The target is a MoaD/ThiS family protein from Thermoprotei archaeon.

Target sequence: MRWGMPLRIRVRYLGVLRDYLGVFEDVLEFDDGDYSIKDVLEAIRDIRPKYRRIESMLPMVWVYLNGKQVLPLSKVKVSDGDEVALMPTLHEGG

Starting binder sequence: HHVRLLSSAAGGPAGDELNEADYRRFLRRLARMIARFLRAVARGEAEGYPAQLRTPEFVEYAKRRYRAILRALQ

Structure prediction before any mutation:
Amino acid sequence: MRWGMPLRIRVRYLGVLRDYLGVFEDVLEFDDGDYSIKDVLEAIRDIRPKYRRIESMLPMVWVYLNGKQVLPLSKVKVSDGDEVALMPTLHEGG
Amino acid sequence: HHVRLLSSAAGGPAGDELNEADYRRFLRRLARMIARFLRAVARGEAEGYPAQLRTPEFVEYAKRRYRAILRALQ
């Protein structure tokens, strides 16, 4: 039997997403529980209205869990101390 | 489940405020990025892009994003 242990996830924003949001890192804290990459992305949408507003306009965003590419809807679990990076796939045209 | 933002590392003046000028500026950047990509594909010059972006499926997806962005900018 385990007592509740919160999870801290470091979110990194790269490329044009970093520029648009005006931040390159958020540290999120989740209540104790099981969370996946999908849950992390949903949390970002909930805490960052700027991200939510443009999410559907992005061509494609690659997601990395501790440097390894994962699918955005992945059921891969995250653990305390993990880093999730968001990288838009197309680069600046102008 | 419940999540909270503990800290942020800011980079520049943009901040996290919702702002129409920033939104439209960003949409214009996206449009330029996608247009550059689509032109490269049309010219057979897309070798510098990752292979999964050069598929017909992604090209059609990118065209849809481009059109949606242009509609949003009207």

The structures and the changes in binding described here are what a computational model predicts, not what anyone observed.

The first replacement was A14P, in the binder's loop between its first strand and first helix. Ala14 made only light contact with the target's Asp19, Tyr20, Leu21, Gly22 and Lys50. The variant was predicted to bind about as well as the starting design, which stayed the running best. Pro14 had no lasting contact with the target, while the binder's Arg65, far along the chain, picked up contacts with Ser56 and the backbone of Leu58. The alanine's touch was probably too slight for its loss to matter.

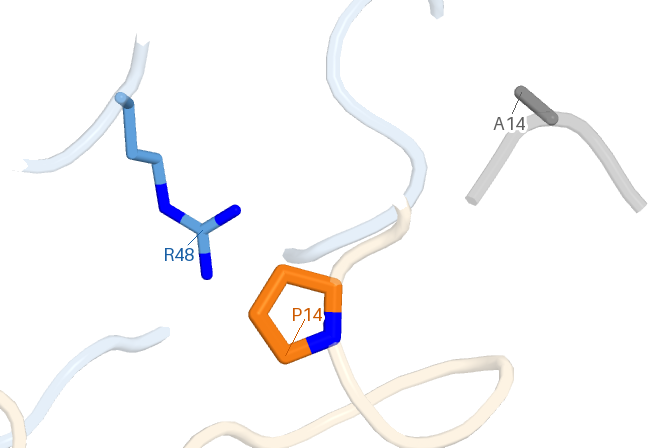
A14P, with the old side chain in gray, the new one in orange and the target's Arg48 in blue; the old binder is laid onto the new pose. Throughout, dashed lines are the polar contacts of just the one model drawn; the description keeps to bonds found in a majority of the models.

Next came A10L, at the end of the binder's first strand. Ala10 brushed against the target's Gly22, Val23 and Phe24. No real change in binding was predicted, and the starting design remained the running best. Leu10 touched the same three residues just as lightly. The extra hydrophobic bulk seems to have found little surface to cover, which would explain the flat result.

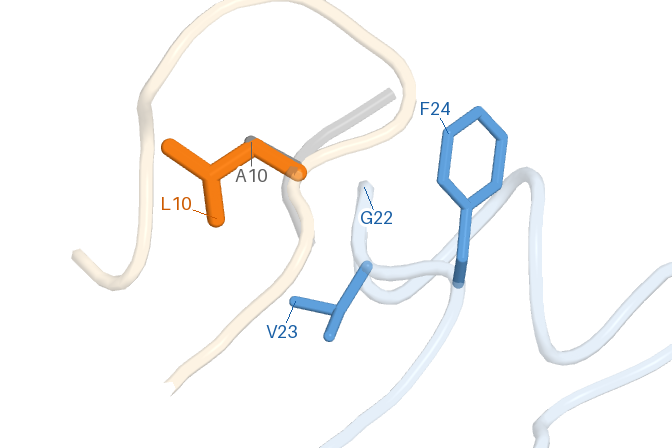
A10L beside the target's Gly22, Val23 and Phe24.

R4Y changed the middle of the same strand. Arg4 paired backbone to backbone with the target's Glu29, and its side chain formed salt bridges with Glu29 and Asp31. This variant, too, was predicted to bind about equally well, so Arg4 stayed. Tyr4 held the backbone pairing but had no charge to offer the two acids. Elsewhere, the binder's Leu53 lost its packing on Met60 and Phe58 its packing on Pro59. The likeliest reading is that the backbone pairing matters more here than the salt bridges, which sit near the surface of a charged patch and may add little.

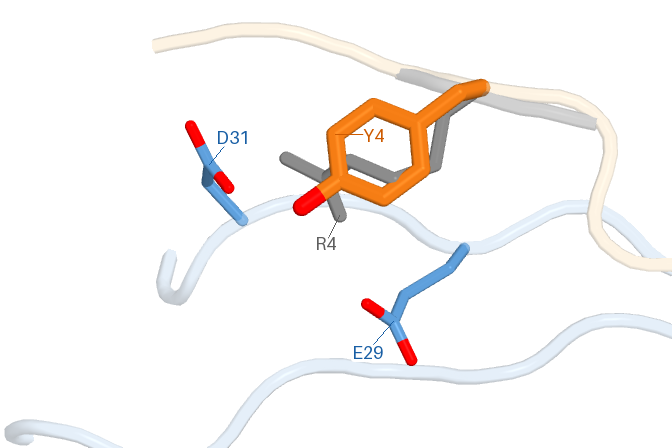
R4Y facing the target's Glu29 and Asp31.

The following variant paired two replacements, V3H in the strand and G15M in the loop before the first helix. Val3 packed on the target's Phe30 and Ala43, and the backbone of Gly15 hydrogen-bonded to Lys50. Together they were predicted to leave binding about where it was, and neither was carried forward. His3 still lay against Phe30 and Ala43, reached Asp46 and Ile47 as well, and hydrogen-bonded to Asp46. Met15 lost the bond to Lys50 and only skimmed Leu21, Gly22 and Lys50. A gain at one position may have offset a loss at the other, but the pair cannot be separated.

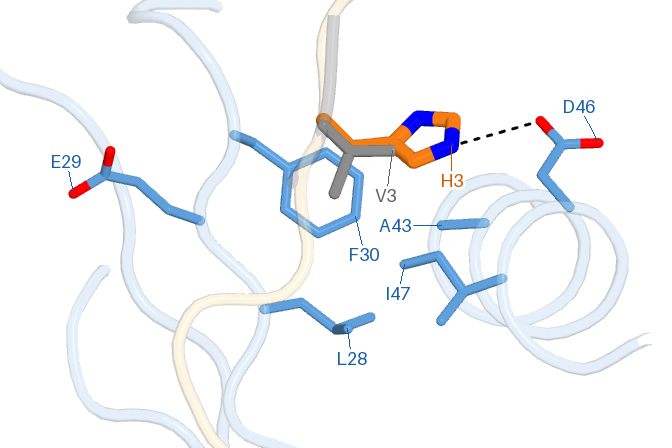
V3H among the target's Leu28, Glu29, Phe30, Ala43, Asp46 and Ile47.

R65K and A68K were then made together, one helical turn apart on the binder's second helix. The side chain of Arg65 hydrogen-bonded to the backbone of the target's Ser56 and packed on Met57 and Leu58; Ala68 did little more than graze Met57. The double variant was predicted to bind better than the running best, and both lysines were carried forward. Lys65 still bonded to the backbone of Ser56 and now lay against Leu58 and Pro59. Lys68 hydrogen-bonded to Ser56 and packed on Met57, contacts a short alanine could not make. That new reach may account for the improvement, though the two replacements were not tested apart.

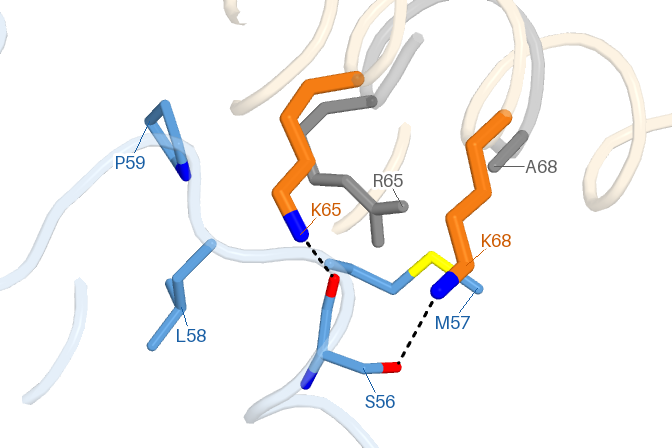
R65K and A68K against the target's Ser56, Met57, Leu58 and Pro59.

D16E lengthened an acidic side chain in the loop ahead of the first helix. In the new running best, Asp16 formed a salt bridge with the target's Arg48. With glutamate there, predicted binding was essentially unchanged, and Asp16 was retained. Glu16 lost the salt bridge and made only passing contact with Lys50; the binder's His1 also came away from Tyr35. The charge was the same but the length was not, and the result suggests that this salt bridge contributes little on balance.

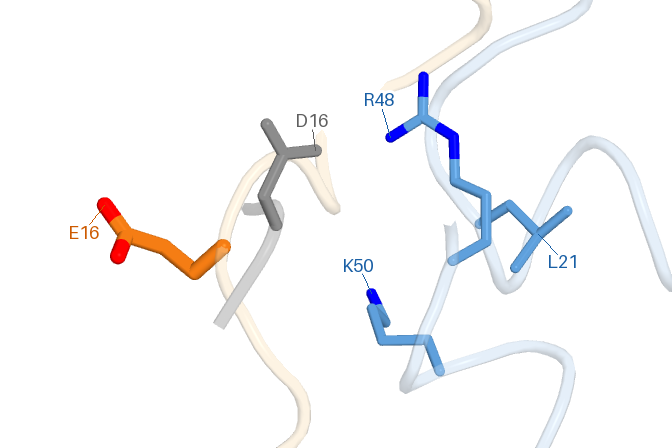
D16E near the target's Leu21, Arg48 and Lys50.

A9H came next, on the binder's first strand. Ala9 paired through its backbone with the target's Phe24 and Glu25 and packed on Phe24. The histidine variant was predicted to bind neither better nor worse to any clear degree, so alanine remained. His9 preserved the backbone pairing and the packing, and added contact and a hydrogen bond with the side chain of Glu25. Against that, His1 lost its packing on Tyr35. A polar contact with an exposed acid often earns little, because water can serve the acid equally well; that may be the case here.

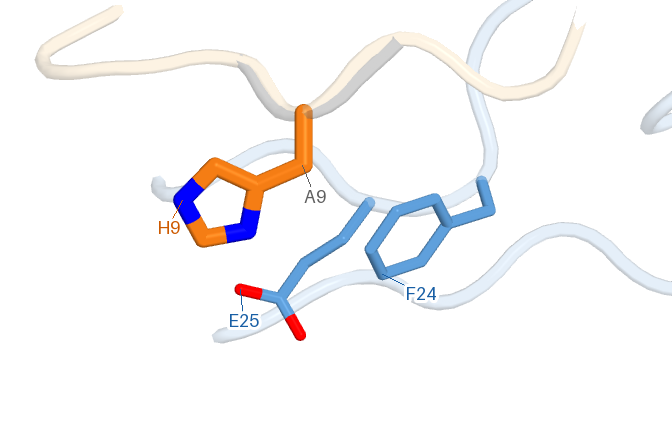
A9H beside the target's Phe24 and Glu25.

Another double variant joined S8T, on the strand, to M33H, midway along the first helix. Ser8 hydrogen-bonded to the target's Asp26 and Arg48, while Met33 packed on Val16 and Leu90. The combination was predicted to bind worse than the running best and was set aside. Thr8 held both hydrogen bonds and added packing on Val23. His33 hydrogen-bonded to the backbone of Leu90 and packed on Leu90 and His91, but no longer on Val16. Gly15 also lost its bond to Lys50. Putting a polar ring where a hydrophobic side chain had been is a plausible cause, but the pairing leaves the blame unassigned.

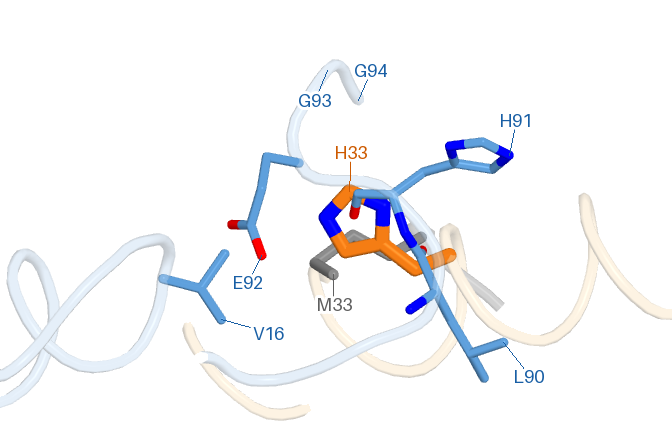
M33H among the target's Val16, Leu90, His91, Glu92, Gly93 and Gly94.

Q52R fell in the loop between the binder's two helices, where Gln52 lightly touched the target's Trp62. Its predicted binding was level with the running best, and glutamine stayed. Arg52 packed more fully on Trp62. At the same time, Gly15 lost its bond to Lys50 and Phe58 its packing on Leu90, while His2 gained contact with Phe30 and Tyr35. The better local packing may have been cancelled by these distant losses.

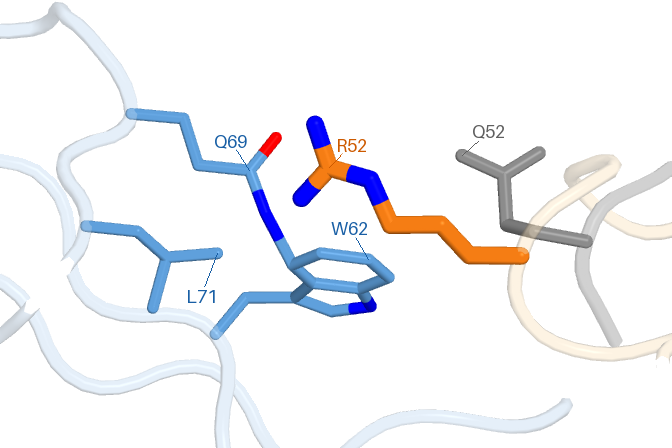
Q52R with the target's Trp62, Gln69 and Leu71.

M33I returned to the middle of the first helix, again starting from Met33 and its packing on the target's Val16 and Leu90. Here the model predicted better binding, and isoleucine became part of the running best. Ile33 packed on Leu90, His91 and Glu92, giving up Val16. Nearby, the side chain of the binder's Arg36 now hydrogen-bonded to the backbone of Glu92, and Gln52 and Leu53 packed on Trp62 and Thr89, although Ile34 lost Pro59. Isoleucine stays hydrophobic but is less flexible than methionine, so it probably gives up less freedom on binding.

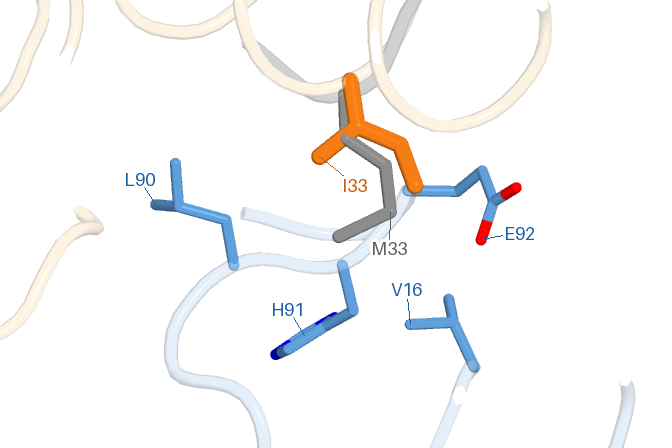
M33I near the target's Val16, Leu90, His91 and Glu92.

K65R put arginine back at position 65 on the second helix, this time with Lys68 in place. Lys65 hydrogen-bonded to the backbone of the target's Ser56 and packed on Met57, Leu58 and Pro59. Nothing much was predicted to change, and lysine was kept. Arg65 bonded to the backbones of both Ser56 and Leu58 and packed on Ser56, Met57 and Leu58, but not Pro59; Gly15 lost its bond to Lys50. Either long, positively charged side chain appears to serve here. That hints that Lys68 accounted for much of the earlier double variant's gain, without proving it.

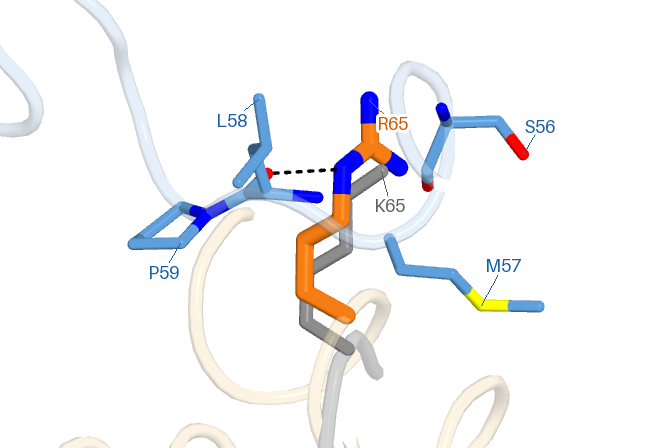
K65R over the target's Ser56, Met57, Leu58 and Pro59.

A10S revisited the end of the first strand, where Ala10 lightly touched the target's Gly22, Val23 and Phe24. Predicted binding held steady, and alanine stayed. Ser10 made the same faint contacts, and the one loss was Gly15's bond to Lys50. A small hydroxyl group with no partner on the target would be expected to change little.

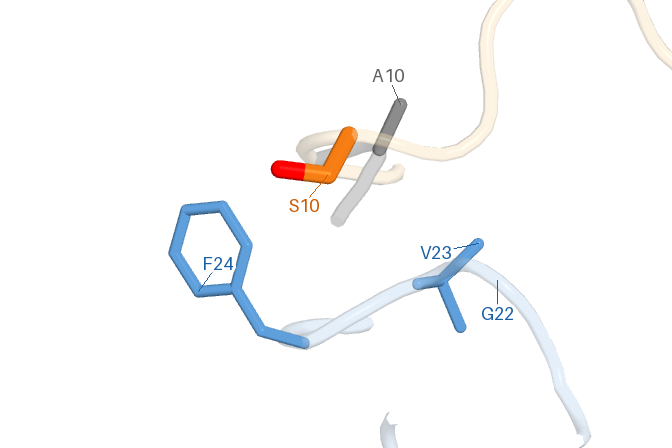
A10S beside the target's Gly22, Val23 and Phe24.

L30F enlarged a hydrophobic side chain on the target-facing side of the first helix. Leu30 packed on the target's Met57 and Leu58. The phenylalanine variant was predicted to bind worse than the running best, and leucine was retained. Phe30 packed on Val16, Leu58 and Pro59 but lost Met57, even as the binder's Asp22 gained a salt bridge with Lys50 and contact with Tyr20. The ring is bulkier than leucine and probably fits this spot less well, despite touching plenty of hydrophobic surface.

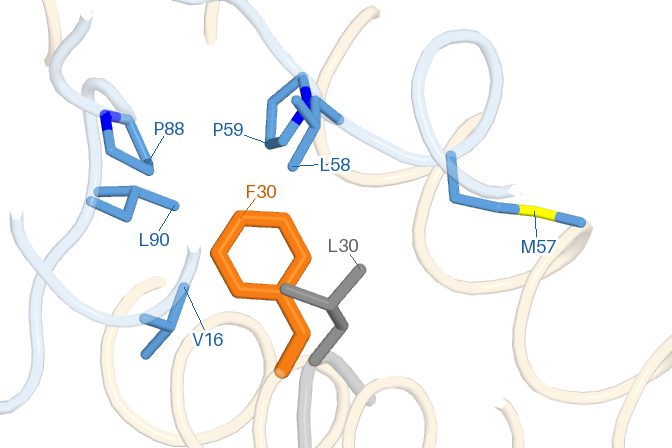
L30F among the target's Val16, Met57, Leu58, Pro59, Pro88 and Leu90.

Y61L altered the second helix. The side chain of Tyr61 hydrogen-bonded to the backbones of the target's Leu58 and Pro59, and its ring packed on Pro59 and Met60. Without them, the variant was nevertheless predicted to bind better, and leucine was carried forward. Leu61 itself only just met Pro59, but the binder's Ile34 and Phe58 now packed there, while Phe26 lost Leu58. The direct contacts do not explain the gain. Possibly the smaller side chain made room for its hydrophobic neighbors.

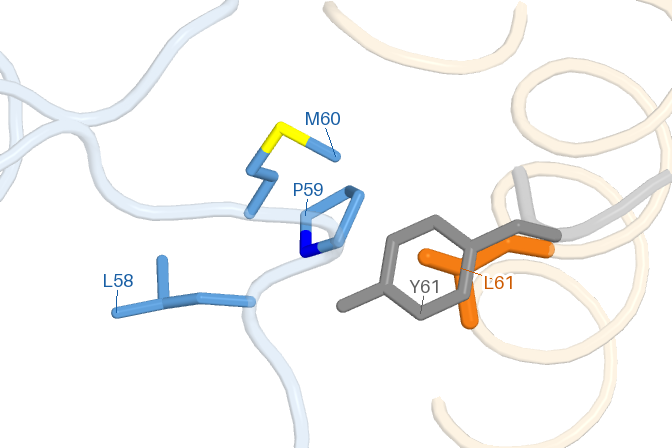
Y61L close to the target's Leu58, Pro59 and Met60.

I69V trimmed a side chain near the end of the second helix, where Ile69 packed on the target's Met57. The shorter version was predicted to bind about as well, so isoleucine stayed. Val69 still packed on Met57, and there were small gains elsewhere: Asp22 against Tyr20 and Lys50, and Phe26 against Leu58. Valine is also branched and hydrophobic, only slightly smaller, which fits the absence of any clear effect.

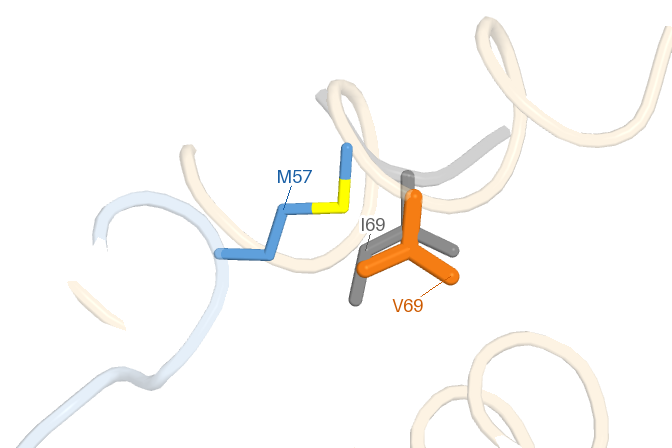
I69V against the target's Met57.

The next variant combined A9H with I69V. In the running best, Ala9 paired through its backbone with the target's Phe24 and Glu25, and Ile69 packed on Met57. No meaningful difference in binding was predicted, and neither replacement was adopted. His9 held the backbone pairing and packed on Phe24, this time without a side-chain bond to Glu25, and Val69 stayed on Met57. Both sites again looked tolerant, probably because the main contact at each one survived.

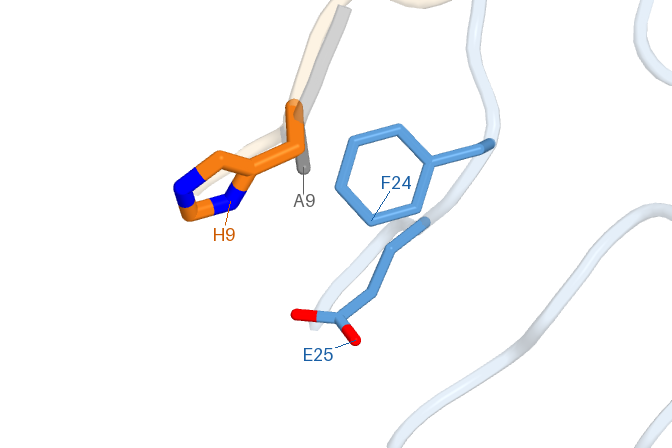
A9H beside the target's Phe24 and Glu25.

K65V removed the charge at position 65. Lys65 hydrogen-bonded to the backbone of the target's Ser56 and packed on Ser56, Met57, Leu58 and Pro59. Even so, the variant was predicted to bind on a par with the running best, and lysine remained. Val65 lost the hydrogen bond and packed on Met57 and Pro59 alone, while Leu61 gained packing on Pro59. Hydrophobic contact may have made up for the missing polar one.

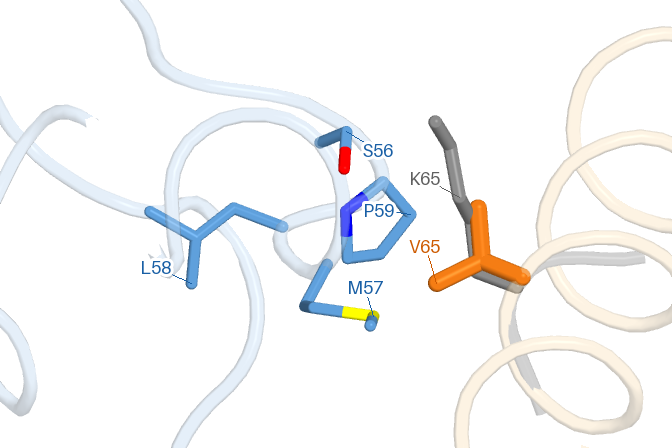
K65V over the target's Ser56, Met57, Leu58 and Pro59.

The last variant brought together H2N, at the start of the first strand, and G11A, just past its end. His2 paired backbone to backbone with the target's Asp31 and packed on it; Gly11 paired the same way with Gly22. The two were predicted to leave binding about the same, so both original residues stayed. Asn2 reproduced the contacts of His2. Ala11 held its pairing and added packing on Arg18, Gly22, Val23 and Phe24. The preserved backbone bonds probably explain the small effect, and the added methyl group brought no visible advantage.

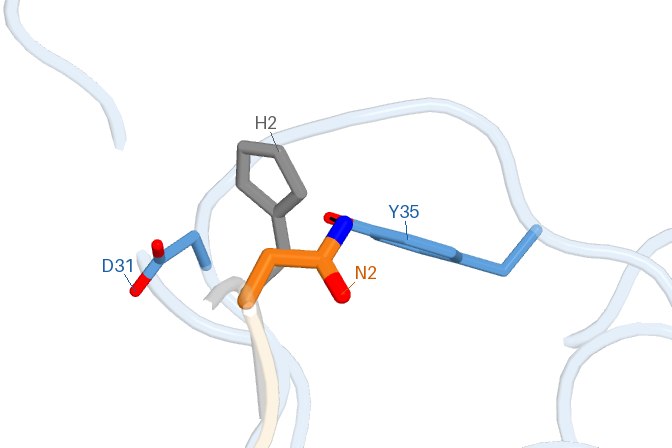
H2N beside the target's Asp31 and Tyr35.

The best design overall was therefore the one carrying R65K, A68K, M33I and Y61L, and it was predicted to bind far better than the starting design.

Final binder sequence: HHVRLLSSAAGGPAGDELNEADYRRFLRRLARIIARFLRAVARGEAEGYPAQLRTPEFVELAKRKYRKILRALQ

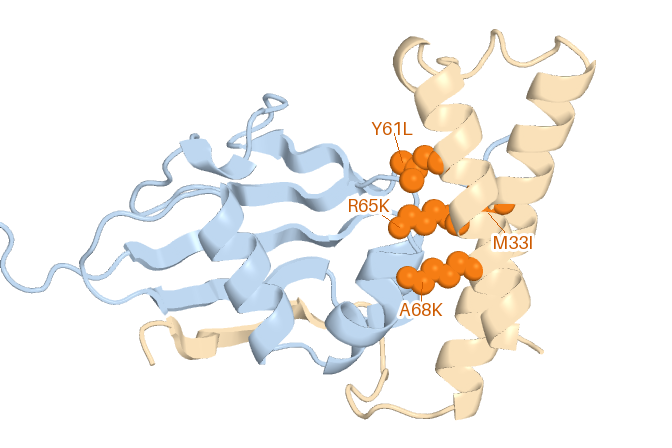
The whole final complex, with the target in pale blue, the binder in pale orange and the side chains that differ from the start shown as orange spheres.

Taken together, the predictions favor a binder that meets this target in two ways. The first is a strand, binder residues 2 to 9, running along the target's edge from Phe24 to Asp31 and held largely by backbone hydrogen bonds. Its side chains were forgiving: Arg4 could become tyrosine and Ala9 histidine with little predicted effect, and neither leucine nor serine at position 10 helped. A design should protect the backbone pairing first and expect little from decorating this strand.

The second is a hydrophobic face built from the two helices, covering the target's Val16, Met57, Leu58, Pro59 and Leu90. Position 30 favored leucine over phenylalanine. Position 33 favored isoleucine over methionine; histidine there appeared only in a poorer pair, so it is a doubtful choice rather than a proven fault. Position 61 favored leucine over tyrosine, even at the cost of two hydrogen bonds. Position 69 accepted isoleucine or valine, keeping a branched hydrophobic side chain on Met57.

At the edge of that face, position 65 tolerated lysine, arginine or valine. Lysine at 68 is worth keeping for its reach to Ser56 and Met57, though it was introduced only alongside R65K. Phe26, Leu27 and Phe37 also pack on this surface, but they were never varied, so their importance is presumed from contacts alone.

What to avoid, on these predictions, is extra bulk at position 30 and the assumption that each added contact improves binding. Several replacements gained a hydrogen bond or more packing with no predicted benefit, and Y61L improved the prediction while giving up direct contacts of its own.